Engineer: The target is an RES domain-containing protein from Polyangiales: MKLWRFTDPFDYRFARAGRVGGTWQDGEYKIRARNIVLDWESGSDIVGDFTWPGFDTDLVVTDGVGQALQESGVAGFDLRPVEMQESAEPAKRRSKKSRVKLPYEGPPLWDLWVTAWTASDRELSTLHEVLRDDGSSQLEVVGAQRWERVWDQQRMELVSVLHPRVEGQALVVPKMRGVFRVEEFPAWVFCTDDVKALIENHDFKNVSFLEMGDVLDR

The starting binder is a nanobody, numbered sequentially along its chain: QVQLVESGGSLVQPGGSLRLSCAASGRTSSIATMGWFRQAPGKEREFVAAINWKTGSTNYADSAKGRFTLSRDNTKNTVYLQMNSLKPDDTAVYYCAALIIKTSSTDSRYYRYWGQGTQVTVSS

Analyst: All structures and binding effects here are computed and would need confirming by experiment.

Engineer: Is p.Ile101Val/p.Tyr110Asn likely to hurt the interaction? Binder Ile101 sits against target Asp63, Gly66, Gln67, Leu79 and Trp110. Binder Tyr110, also in CDR3, touches target Pro81 and Trp110 and hydrogen-bonds to the Val82 backbone.

Analyst: Yes, it likely hurts badly, and no reliable binding pose emerges. Shrinking both side chains may cost packing, but neither edit can be singled out.

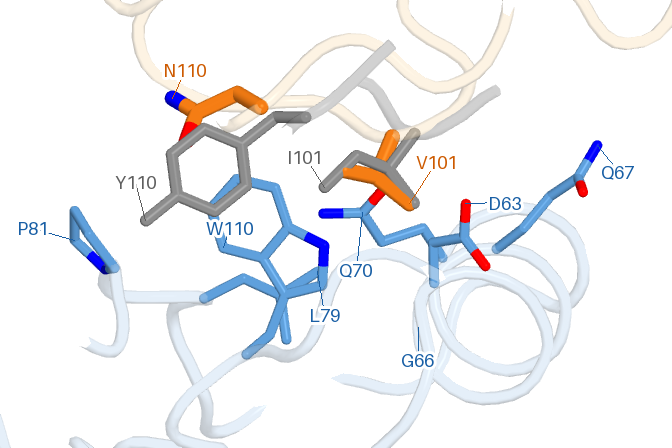
The p.Ile101Val/p.Tyr110Asn edits, with old side chains gray, new ones orange, and target residues including Leu79, Pro81 and Trp110 blue. In every panel, a dashed line is a polar contact in that particular model; some don't hold up in repeat predictions, and the text doesn't count them.

Engineer: What happens to binding with p.Ile101Val/p.Thr103Val? Binder Ile101 has those same contacts, and nearby Thr103 rests against target Trp110.

Analyst: Binding probably deteriorates sharply, so the starting design remains the current lead. The variant has no dependable placement, leaving the cause unclear.

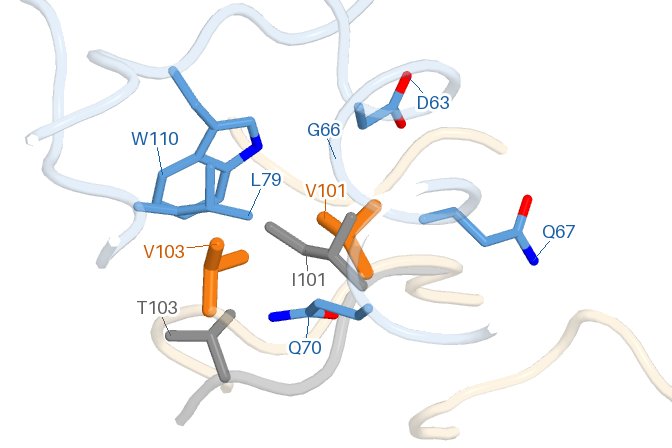
The p.Ile101Val/p.Thr103Val edits, overlaid on the earlier pose near target Gln67, Leu79 and Trp110.

Engineer: Would p.Ile101Val/p.Tyr110Asn/p.Tyr111Phe strengthen the grip? This is the first pair plus an edit at binder Tyr111, which only grazes target Pro108.

Analyst: Yes, predicted binding strengthens, and this becomes the current lead. Binder Val101 keeps isoleucine's contacts, Asn110 retains only target Trp110, and binder Phe111 still grazes target Pro108. Removing the hydroxyl at 111 is the sole difference from the first variant, so it is decisive in this combination. The contacts don't explain why, though the loop may settle differently.

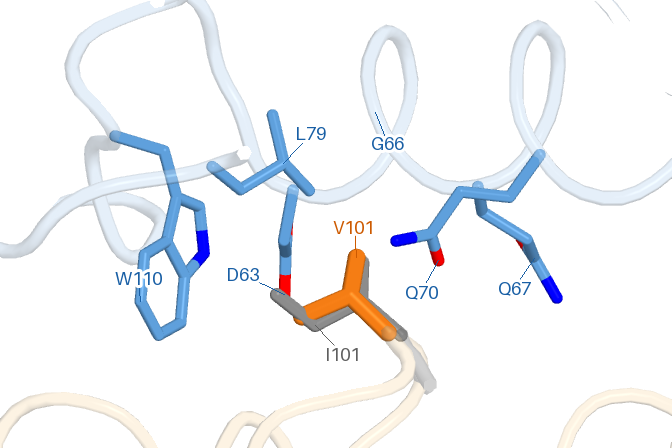
The p.Ile101Val edit among target Asp63, Gly66, Gln67, Leu79 and Trp110.

Engineer: Could you tell me whether p.Ile100Val is likely to hurt? Binder Ile100, in CDR3, lies against Asp63 and Gln67 on a target helix.

Analyst: Yes, it likely hurts a great deal. Valine reaches the same residues, but with one carbon fewer it may cover the helix less snugly.

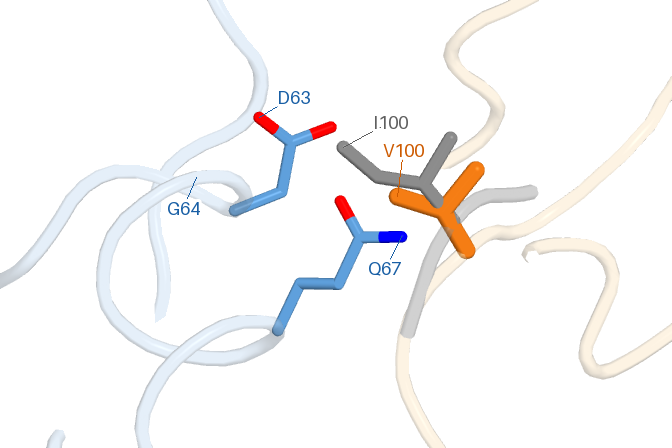
The p.Ile100Val edit beside target Asp63, Gly64 and Gln67.

Engineer: What happens when the binder carries p.Ser30Thr/p.Thr103Val? Its Ser30, in CDR1, makes a backbone hydrogen bond to target Gln67, and its Thr103 touches target Trp110.

Analyst: Binding probably improves, and both edits join the current lead. Binder Thr30 packs against target Gln67 in place of the hydrogen bond, while binder Val103 reaches target Leu79 as well as Trp110. Swapping a hydroxyl for a methyl at 103 plausibly suits that hydrophobic patch, although either edit could supply the gain.

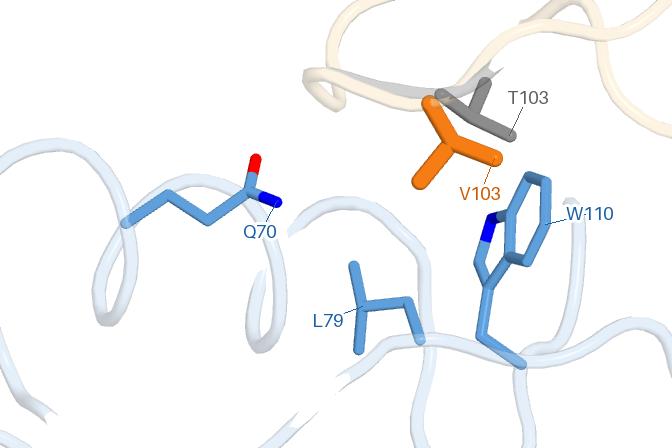
The p.Thr103Val edit with target Gln70, Leu79 and Trp110.

Engineer: Would p.Thr30Gly/p.Phe111Pro tighten the hold? Binder Thr30 leans on target Gln67, and binder Phe111 brushes target Pro108.

Analyst: No, the modelled grip is far weaker, with no convincing pose. Glycine removes a side chain and proline constrains the backbone, so either could disturb its loop.

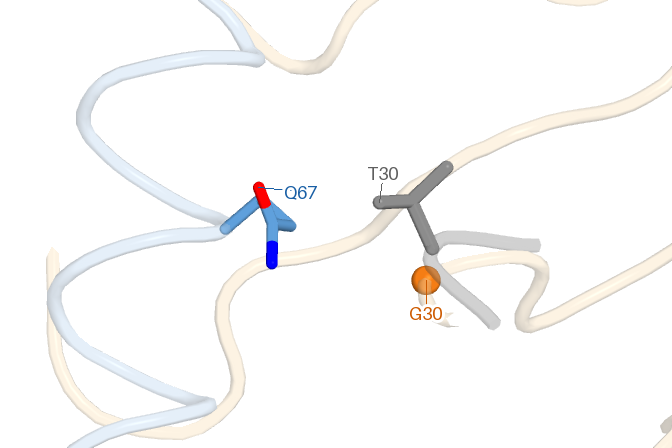
The p.Thr30Gly edit, overlaid on the earlier pose beside target Gln67.

Engineer: Is p.Thr30Leu/p.Ser105Asn likely to harm binding? Binder Thr30 contacts target Gln67, while Ser105 in CDR3 scarcely reaches target Trp110.

Analyst: Yes, severe harm is predicted, and the binder's placement becomes uncertain. Leucine may be too bulky beside the helix, but the asparagine could also be responsible.

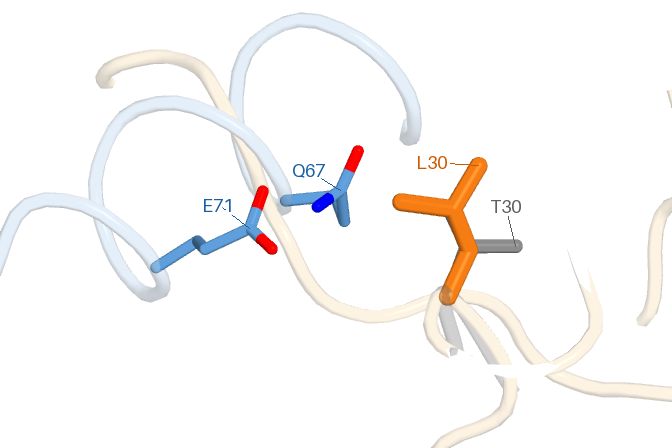
The p.Thr30Leu edit, overlaid on the earlier pose near target Gln67 and Glu71.

Engineer: How does binding respond to p.Asn110Tyr? Binder Asn110 rests against the target's Trp110, and this restores the starting residue.

Analyst: It probably deteriorates greatly, and no trustworthy pose remains. Tyrosine fits in the starting design, so the intervening edits may have changed what the loop can accommodate.

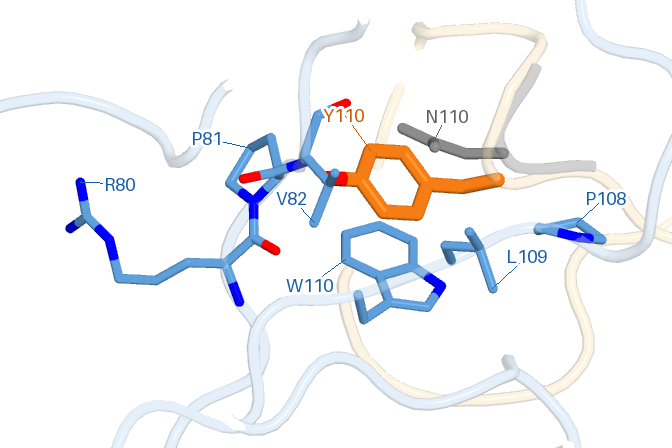
The p.Asn110Tyr edit, overlaid on the earlier pose near target Pro81, Val82 and Trp110.

Engineer: Would p.Arg109Tyr/p.Asn110Ser strengthen binding? Binder Arg109, in CDR3, forms a salt bridge with target Glu83, and binder Asn110 touches target Trp110.

Analyst: No, the grip is expected to weaken drastically, with no clear bound arrangement. Losing the charge pair is a plausible cause, though the serine may contribute.

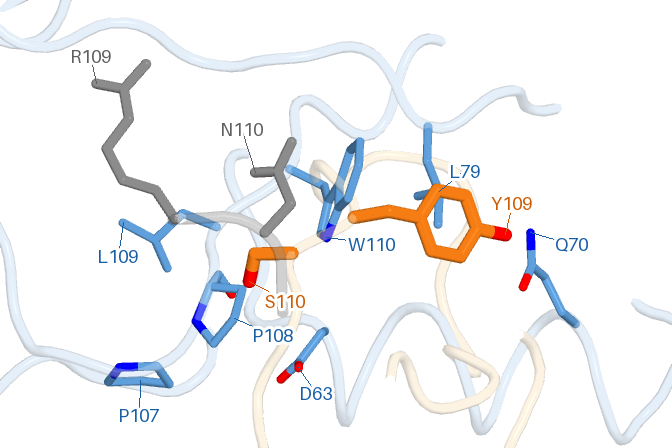
The p.Arg109Tyr/p.Asn110Ser edits, overlaid on the earlier pose near target Pro108, Leu109 and Trp110.

Engineer: Is p.Val103Thr/p.Arg109Tyr likely to hurt? Binder Val103 covers target Leu79 and Trp110, and binder Arg109 pairs with target Glu83.

Analyst: Yes, it likely hurts badly. Binder Thr103 keeps only target Trp110, and binder Tyr109 loses the salt bridge, merely skimming target Pro108. Binder Ser105 now settles against target Trp110, but that apparently cannot offset the combined losses.

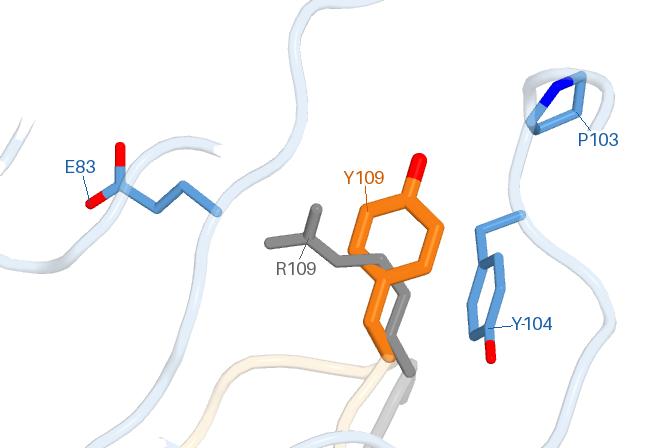
The p.Arg109Tyr edit with target Glu83, Pro103 and Tyr104.

Engineer: What happens with p.Arg109Glu alone, replacing the binder's salt-bridge partner for target Glu83?

Analyst: Binding probably falls steeply, and the complex has no reliable pose. Glutamate may be repelled by that acidic target residue. A preference for positive charge here would also fit both tyrosine variants.

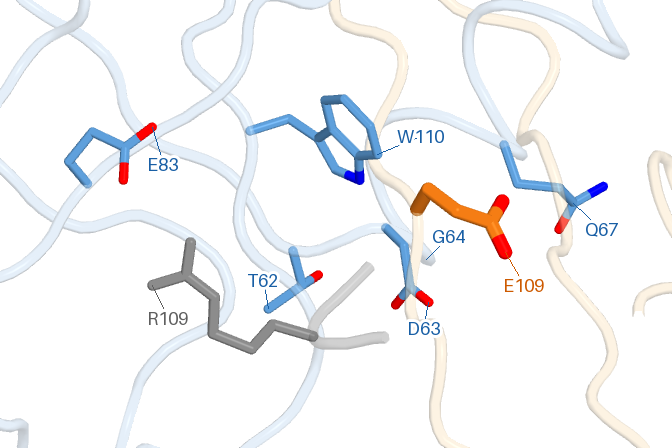
The p.Arg109Glu edit, overlaid on the earlier pose with target Asp63, Glu83 and Trp110.

Engineer: Would p.Lys102Leu improve the grip? Binder Lys102, in CDR3, lies against target Gln70 and makes a backbone hydrogen bond to it.

Analyst: No, predicted binding stays roughly where it is, and the current lead keeps lysine. Leucine preserves both contacts, suggesting that the backbone and carbon chain matter more than the charge.

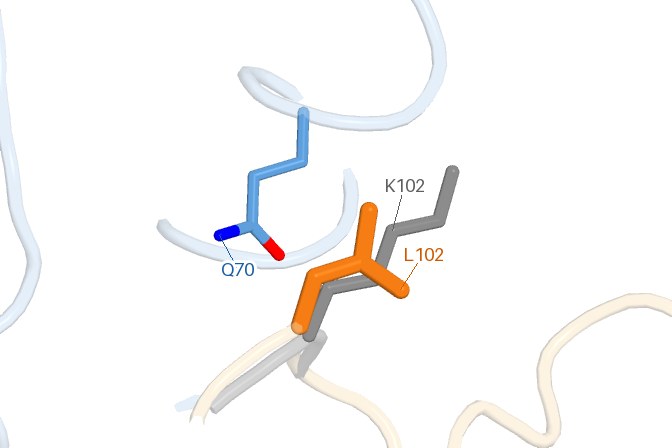
The p.Lys102Leu edit beside target Gln70.

Engineer: Could p.Val101Tyr/p.Asn110Met hurt the interaction? Binder Val101 nestles among target Asp63, Gly66, Gln67, Leu79 and Trp110, and binder Asn110 touches that same tryptophan.

Analyst: Yes, a large loss is predicted, without a credible pose. Tyrosine may overfill the space between the target's helix and strands, although methionine's effect cannot be separated out.

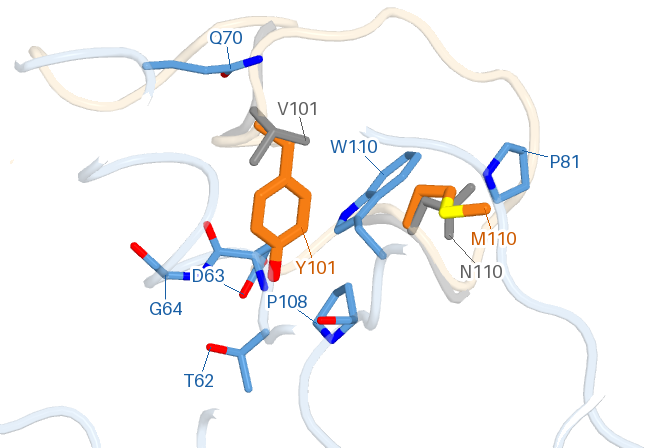
The p.Val101Tyr/p.Asn110Met edits, overlaid on the earlier pose near target Asp63, Pro81 and Trp110.

Engineer: What does p.Asp107Glu do to binding? Binder Asp107, in CDR3, has no consistent contact with the target.

Analyst: Binding probably improves, making this the current lead. Glutamate has no lasting target contact either, but binder Arg109 gains a hydrogen bond to the backbone of target Val82. The longer acidic side chain may help indirectly by repositioning the loop.

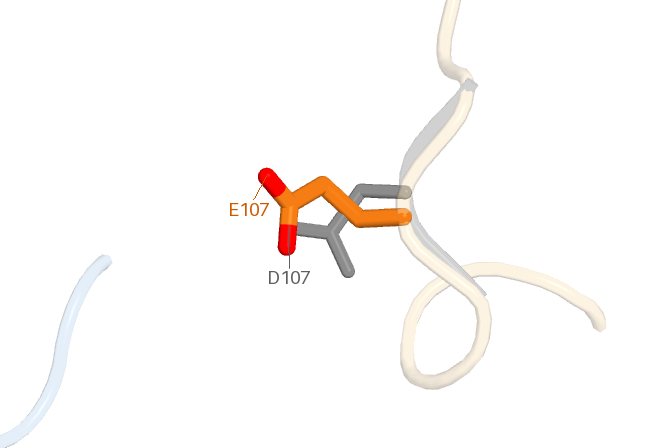
The p.Asp107Glu edit, with no target residue close enough to be drawn.

Engineer: Would p.Leu99Phe strengthen the hold? Binder Leu99, in CDR3, makes only glancing contact with target Trp110.

Analyst: No, the computed hold is far weaker, with no well-defined placement, so leucine stays. The larger, rigid ring may crowd the loop or the target's tryptophan.

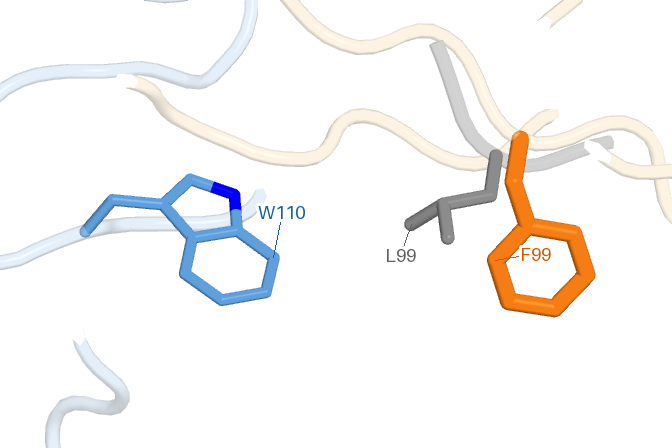
The p.Leu99Phe edit, overlaid on the earlier pose beside target Trp110.

Engineer: Which design comes out best overall?

Analyst: The one carrying p.Ser30Thr/p.Ile101Val/p.Thr103Val/p.Asp107Glu/p.Tyr110Asn/p.Tyr111Phe. It is predicted to bind far better than the start, with moderate confidence in the interface. Its sequence is: QVQLVESGGSLVQPGGSLRLSCAASGRTSTIATMGWFRQAPGKEREFVAAINWKTGSTNYADSAKGRFTLSRDNTKNTVYLQMNSLKPDDTAVYYCAALIVKVSSTESRNFRYWGQGTQVTVSS

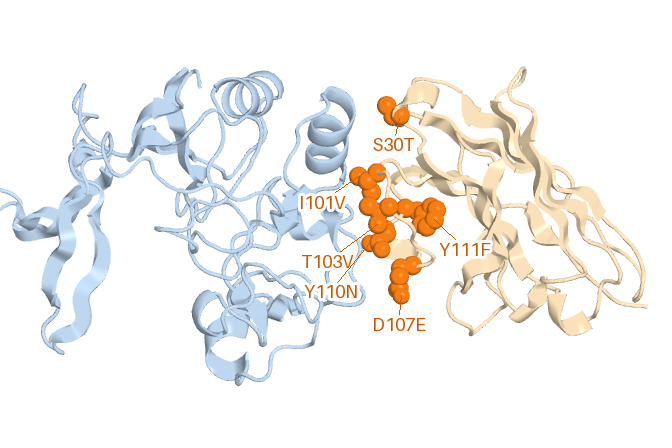
The whole final complex, with the target pale blue, the binder pale orange, and side chains that differ from the start as orange spheres.

Engineer: What does this target want from a binder?

Analyst: The predictions favor closely fitted aliphatic side chains in CDR3. Binder Ile100 covers Asp63 and Gln67 on the target helix, binder Val101 spans that helix and target Leu79 and Trp110, and binder Val103 shares the hydrophobic patch.

Around that core they favor polar contacts. Binder Arg112 forms a salt bridge with target Asp63. Binder Arg109 pairs with target Glu83 in earlier designs and bonds to the target's Val82 backbone in the final one. Binder Thr30 meets target Gln67, binder Asn110 meets target Trp110, and binder position 102 holds target Gln70 with either lysine or leucine. The binder's Glu107 and Phe111 seem to help indirectly, and context matters, since its Val101, Val103 and Asn110 all appear in poor variants that still carry Tyr111.

On the binder, the predictions argue against shortening Ile100, replacing Arg109, putting phenylalanine at 99 or restoring tyrosine at 110 in the edited loop. Glycine or leucine at 30, tyrosine at 101 and proline at 111 also look unfavorable, though each appears only alongside another edit.